# A nanobody against a Bacteroides stercoris tetratricopeptide repeat protein

Target sequence: MKWFILSFIGVLLWSCQGKTSSGTDGDEQVSVPDTVLAYKYKESGKKKSANGNQHGAIDDYTKAICFNPNYDTAYHNRGVVKAAIGDYNGAISDYNKAIEIIRKYVFRRTWI

Starting nanobody, numbered sequentially along its chain: QVQLVESGGGLVRPGGSLRLSCAASGSISSFNIMGWYRQAPGKQRELVARIAKYGIINYADSVKGRFTISRDNAKNAVYLQMNSLKPEDTAVYYCNALTFDGPEEEYWGQGTQVTVSS

Folding the sequences together gives this model.
């Protein structure tokens, strides 16, 4: 099966799960989040939402989450946009994830 | 550069009240978590209270029911209303803020003295 369609379309659906086609499945390999790139996509999503491009905003927030899976703000913001376009179940799911992440920080014990 | 500036510390008699305030200076986005820690002489710094921007709060057991934390997200400010103060509340109180909107960064204030004494 040829992959030249990807180069021809170029921007077709990108998965953040990592692609393995030659026998390398997605192991539970923990990679370091790219918090700088995640922030960049989160800011881009904010701009798109402010300009009325709600689907573009969701895509950018999804990319932000891909680069940083623990990005509470990106989940929250994606939920707000999903609610605005009537995806209420998707919005609730994103809000719950944002809450789950922030609770870990709020209740973490810290001794210096 | 971000700086946290505390105010509202002082001397008060047992049973009295104080209100601590902390505001961020500089050009910043919001903080994910803000809070208060305290350190008494000869003791380790300990959590007093934390508040997330979604309103989730954690209090130390020793202050539950007496202290109330709140925040103003528009001002990037956090407050601690301290009621029914006891001599064991005497400490330097530090404002703390945490952002993970980008790289994780933690900020500390310089501290404000609270003294509860007869």
């Amino acid at each position: 099966m040829k992959w030249f369609i990807l180069s021809f379309i170029g921007v077709l659906l990108w998965s953040c799960q990592g692609k393995t086609s030659s026998g390398t499945d997605g192991d539970e390999q923990v990679s370091v989040p790219d918090t700088v790139l995640a922030y960049k996509y989160k800011e881009s999503g904010k701009k798109k939402s402010a300009n009325g491009n709600q689907h573009g905003a969701i895509d950018d927030y999804t990319k932000a989450i891909c680069f940083n899976p623990n990005y509470d703000t990106a989940y929250h913001n994606r939920g707000v946009v999903k609610a605005a376009i009537g995806d209420y179940n998707g919005a609730i799911s994103d809000y719950n994830k944002a809450i789950e992440i922030i609770r870990k920080y709020v209740f973490r014990r810290t001794w210096i | 550069q971000v700086q946290l500036v505390e105010s509202g510390g002082g001397l008060v008699r047992p049973g009295g009240s104080l209100r601590l305030s902390c505001a961020a200076s500089g050009s910043i986005s919001s903080f994910n978590i803000m809070g208060w820690y305290r350190q008494a002489p000869g003791k380790q710094r300990e959590l007093v209270a934390r508040i997330a921007k979604y309103g989730i709060i954690n209090y130390a057991d020793s202050v539950k029911g007496r202290f109330t934390i709140s925040r103003d997200n528009a001002k990037n400010a956090v407050y601690l209303q301290m009621n029914s103060l006891k001599p064991e509340d005497t400490a330097v109180y530090y404002c703390n803020a945490l952002t993970f909107d980008g790289p994780e960064e933690e900020y500390w204030g310089q501290g404000t003295q609270v003294t509860v004494s007869s």

Every structure and binding effect here was computed, not measured.

## The CDR2 and CDR3 contacts

Round 1 was Arg50→Asn/Lys53→Asn, and here's the deal: it was predicted to bind better. The binder gave up hydrogen bonds from Arg50 to the target's backbone and from Lys53 to target Thr73. Meanwhile, its framework gained contacts with target Arg109 and Ile112, so perhaps shorter, neutral side chains let it settle differently. This became the parent sequence.

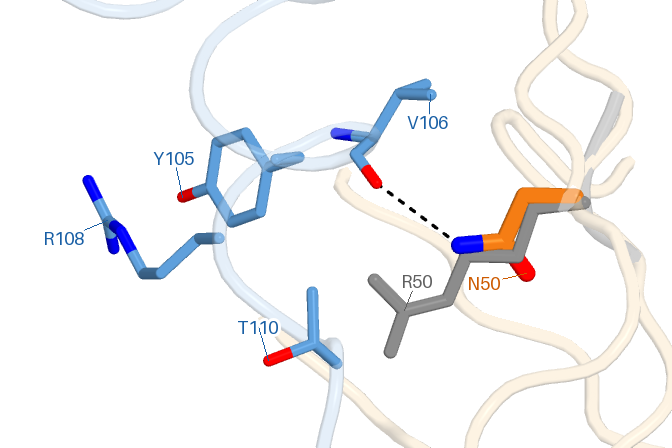
Arg50→Asn, with the old side chain gray, the new one orange, and target Tyr105, Val106, Arg108 and Thr110 blue. The close-ups each come from a single predicted structure, whose polar contacts are dashed; the text goes by what most predictions agree on, which may be fewer bonds.

In round 2, Asp101→Tyr/Glu106→Arg sharply reduced predicted binding. Binder Asp101 had formed a salt bridge with target Lys42, and binder Glu106 another with target Arg109. The tyrosine merely packed against target Tyr71 and Thr73, and the arginine found no lasting partner. Losing the charge pairing probably hurt.

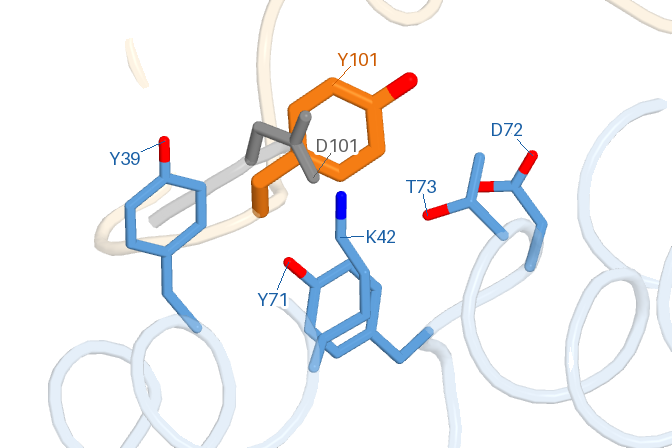
Asp101→Tyr beside target Lys42, Tyr71 and Thr73.

Round 3 changed the binder by Leu98→Asn/Phe100→Ile, and what followed was weaker modelled binding. Phe100 had rested against target Ile102 and Tyr105, whereas isoleucine reached only Tyr105. Position 98 made little contact either way. Reduced hydrophobic packing was a plausible cause, though neither change was isolated.

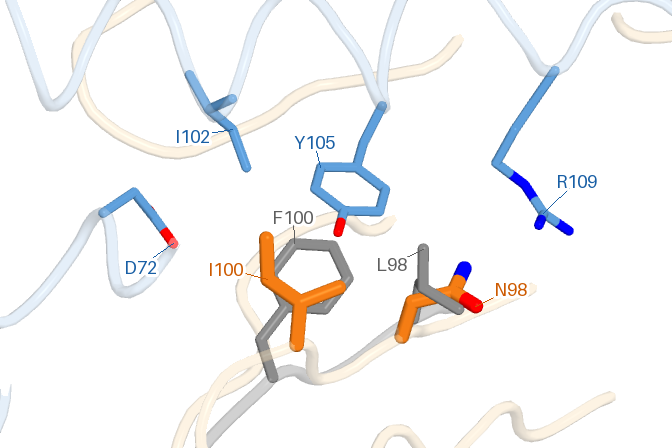
Leu98→Asn/Phe100→Ile near target Ile102, Tyr105 and Arg109.

Checked in silico, round 4's Tyr54→Lys/Gly102→Ala looked like a major downgrade. Tyr54 had hydrogen-bonded to target Asp72 and nestled among His76, Ala98, Ile99 and Ile102. Lysine, flexible and charged, only grazed His76, while the alanine brushed target Tyr39. Either change could have done the damage.

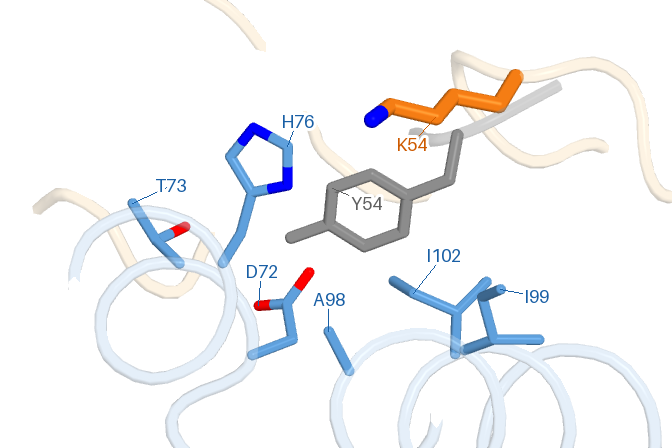
Tyr54→Lys among target Asp72, His76 and Ile102.

In round 5, the computed affinity of Tyr54→Phe/Phe100→Val declined relative to the parent sequence. Phenylalanine kept a ring against target His76 but lost the hydrogen bonds to Asp72, and the smaller valine fell short of target Ile102. Binder Asp101 also lost its salt bridge, leaving several possible causes.

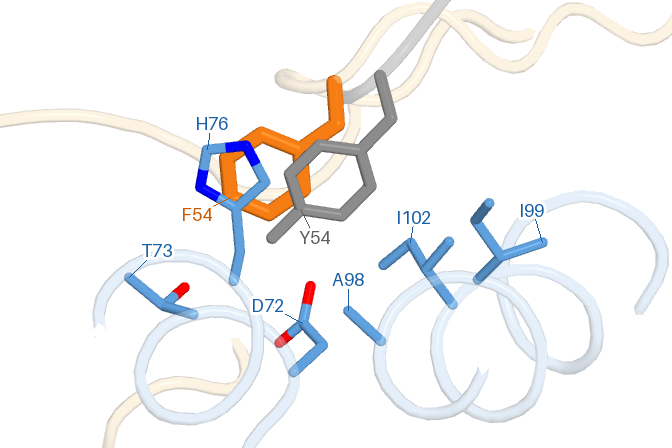
Tyr54→Phe beside target Asp72, Thr73 and His76.

Round 6 brought Gly102→Leu, and the story was worse predicted binding. Glycine had skimmed the target, while leucine packed against its Val36 and Tyr39. Why would added contact hurt? The contacts didn't say, but the loop may have needed glycine's backbone freedom.

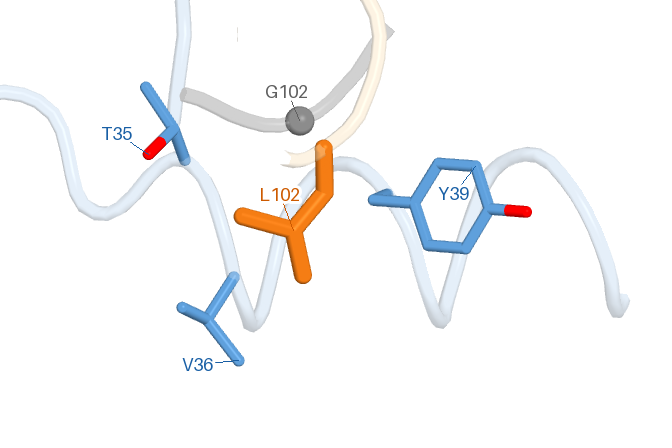
Gly102→Leu beside target Thr35, Val36 and Tyr39.

In round 7, Ala52→Thr/Leu98→Tyr greatly reduced expected binding. Ala52 had sat against target Ile102, and Leu98 had just reached target Tyr105. Both replacements were bulkier, so crowding was possible, but the binder could not be placed reliably enough to tell.

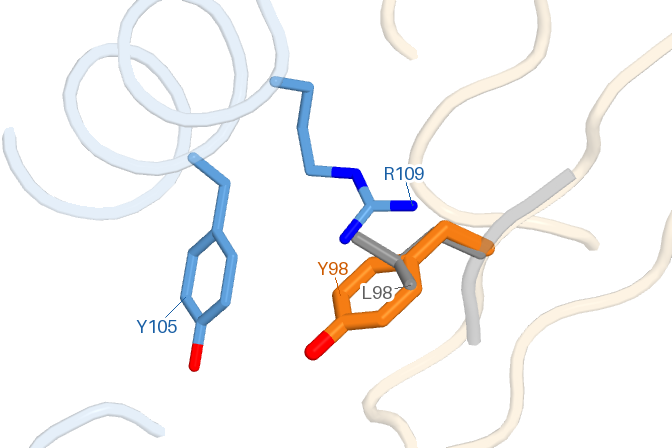
Leu98→Tyr with target Tyr105 and Arg109.

Round 8 introduced Ser30→Asn/Phe100→Lys, and stronger predicted binding followed. Lys100 gave up phenylalanine's contact with target Ile102 but still lay against Tyr105, adding a salt bridge to Asp72 and a hydrogen bond to the Asn70 backbone. A hydrocarbon stem with a charged tip seemed to suit that mixed surface. Position 30 had no stable contact before or after, though it could have contributed. Both changes entered the parent sequence.

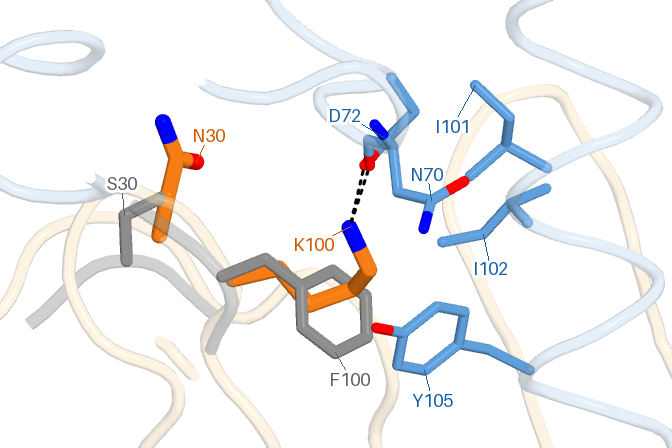
Ser30→Asn/Phe100→Lys with target Asn70, Asp72 and Tyr105.

Round 9 checked Tyr54→Phe alone, and in silico it looked like a wash. The ring lost its hydrogen bonds to target Asp72 and some packing, resting on Thr73 and His76. Elsewhere, binder Arg45, Leu47 and Asn50 gained hydrogen bonds to the target's backbone, perhaps compensating. The hydroxyl therefore seemed dispensable here, but the parent sequence kept tyrosine.

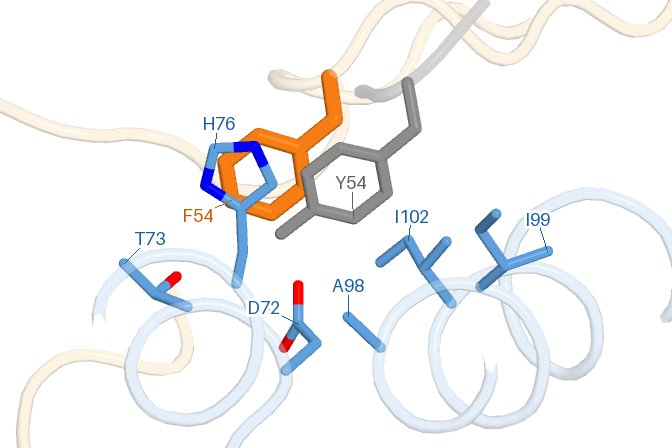
Tyr54→Phe among target Asp72, Thr73, His76 and Ile102.

## The edges of the interface

In round 10, Glu105→Lys improved computed affinity over the parent sequence. Neither side chain held a steady contact with the target, although binder Tyr54 gained a hydrogen bond to the backbone of target Thr73. The charge reversal may have acted through loop shape or longer-range electrostatics; direct contacts didn't explain it. The change was carried forward.

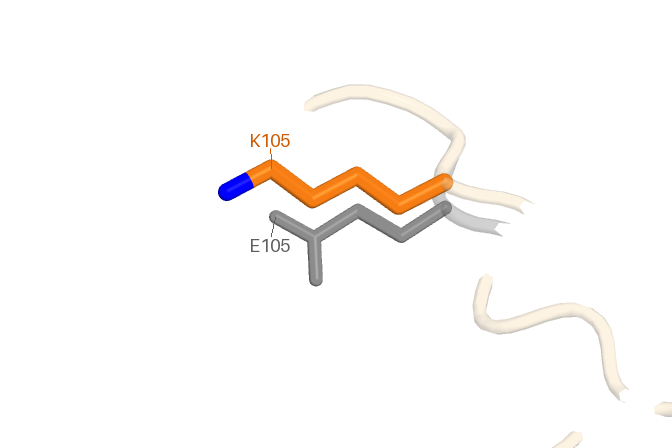
Glu105→Lys, with no target residue near enough to draw.

Round 11 was Asn58→Ile, and here's how that went: it was predicted to bind far worse. Asparagine had leaned on target Val106, whereas isoleucine met Arg103 as the binder shifted. Binder Asn32 lost its hydrogen bond to target Asp72, and binder Ile33 left target Ile102 and Val106. The branched, nonpolar side chain apparently favored a poorer seating.

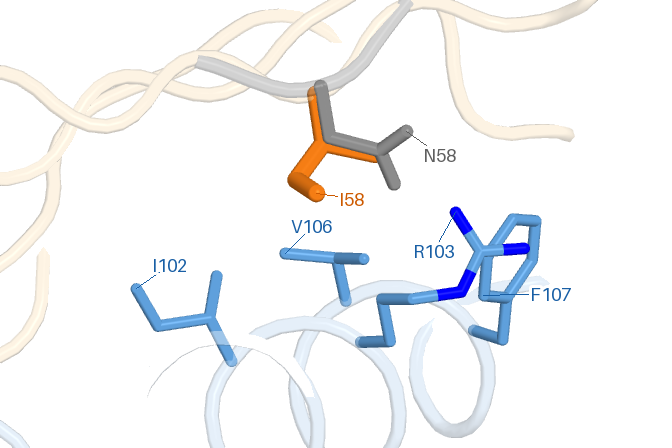
Asn58→Ile near target Arg103 and Val106, with the old binder overlaid on the new pose.

## The surface from target Tyr39 to Arg109

In round 12, Asp101→Pro/Glu104→Gln cut modelled binding severely. Asp101 had paired with target Lys42 and hydrogen-bonded to Tyr71; proline, rigid and uncharged, only packed against Tyr71. Glutamine lost Glu104's hydrogen bond to target Tyr105, and the binder moved. One or both acids probably helped anchor the loop.

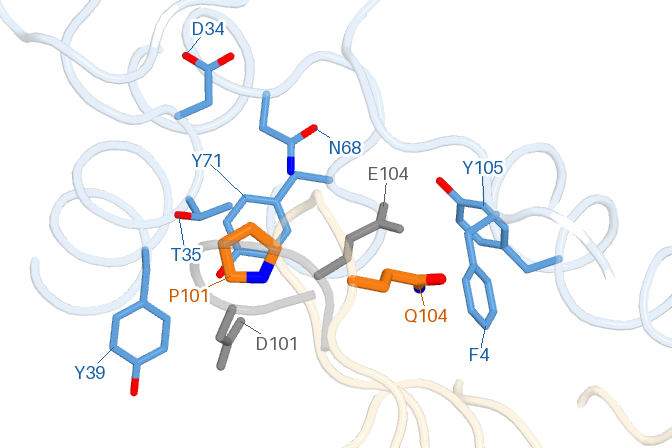
Asp101→Pro/Glu104→Gln near target Tyr39, Tyr71 and Tyr105, with the old binder overlaid on the new pose.

Round 13 made the change Leu98→Asp, and what followed was a steep fall in predicted binding. By then, leucine lay against target Tyr105 and Arg109. Aspartate kept both contacts and even added a hydrogen bond and a salt bridge. However, binder Lys100 and Glu104 lost their hydrogen bonds to target Tyr105. That disruption, plus the cost of stripping water from a charge, may have outweighed the gains.

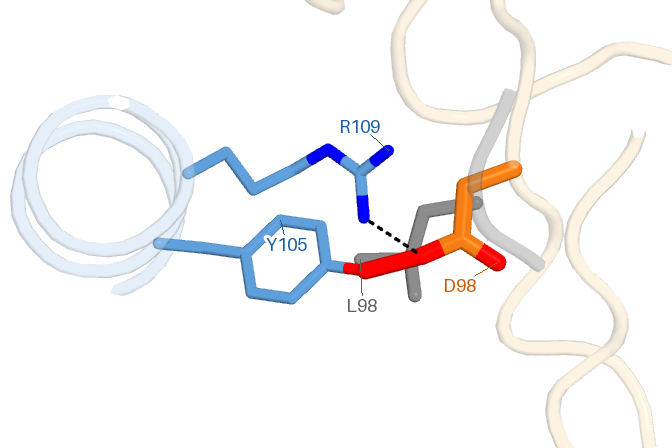
Leu98→Asp beside target Tyr105 and Arg109.

Checked computationally, round 14's Tyr54→Leu/Leu98→Pro looked like a big step down. Of tyrosine's broad network, leucine retained only target Ile102. Proline lost the packing against target Tyr105 and Arg109 and may have distorted the binder's backbone. The pose shifted too, and the two effects couldn't be separated.

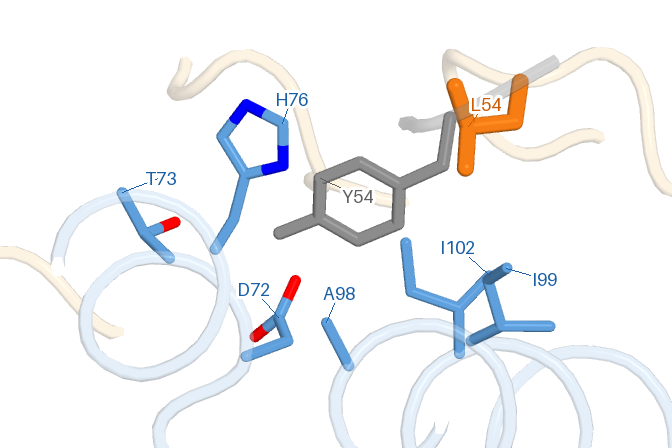
Tyr54→Leu among target Asp72, His76 and Ile102.

In round 15, the computed affinity of Lys100→Tyr/Asp101→Ser fell below that of the parent sequence. Tyrosine still reached target Asp72 and Tyr105, and serine touched target Tyr71, but the salt bridges to Asp72 and Lys42 were gone. Neutral contacts seemed a poor exchange for matched charges.

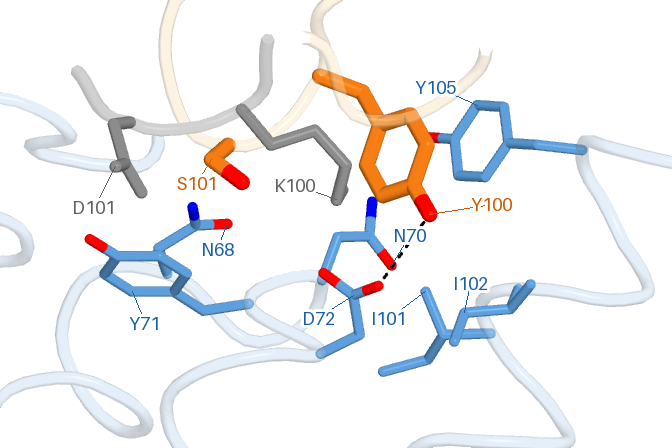
Lys100→Tyr/Asp101→Ser near target Tyr71, Asp72 and Tyr105.

Round 16 tried Gly102→Ala alone, and the upshot was far worse predicted binding. Alanine pressed against target Thr35, Val36 and Tyr39, which glycine had only brushed, while binder Asn32, Tyr54 and Asp101 each lost hydrogen bonding to the target. As with leucine, a side chain here may have denied the loop its preferred shape.

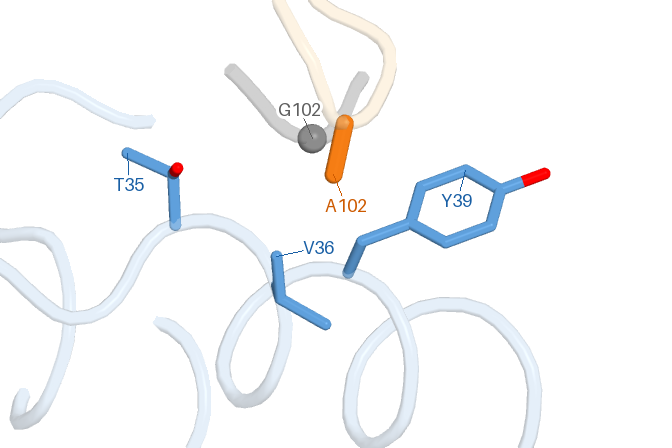
Gly102→Ala beside target Thr35, Val36 and Tyr39.

## The whole interface

The best design came from round 10 and carried Ser30→Asn/Arg50→Asn/Lys53→Asn/Phe100→Lys/Glu105→Lys. It was predicted to bind far better than the starting nanobody, with a confidently modelled interface.

Final sequence: QVQLVESGGGLVRPGGSLRLSCAASGSISNFNIMGWYRQAPGKQRELVANIANYGIINYADSVKGRFTISRDNAKNAVYLQMNSLKPEDTAVYYCNALTKDGPEKEYWGQGTQVTVSS

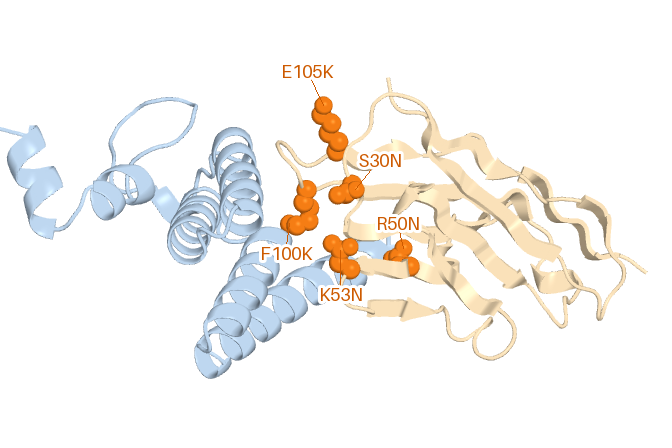
The final complex, with the target pale blue, the binder pale orange, and side chains that differ from the start as orange spheres.

So what did this target want? The predictions favored matched charges in the binder's CDR3: Lys100 facing target Asp72, Asp101 facing target Lys42, and Glu106 facing target Arg109. Against target Tyr105, they favored the binder's nonpolar Leu98 and hydrogen-bonding Glu104. In CDR2, they leaned toward an aromatic ring at 54, either tyrosine or phenylalanine, and asparagines at 50 and 53. Many of these preferences rested on paired changes.

Single changes spoke more clearly. The predictions favored lysine over glutamate at binder position 105, and argued against isoleucine at 58, aspartate at 98, and replacing glycine at 102. At those last two positions, extra contacts came with weaker predicted binding, so a new contact had to be judged by how the whole interface responded.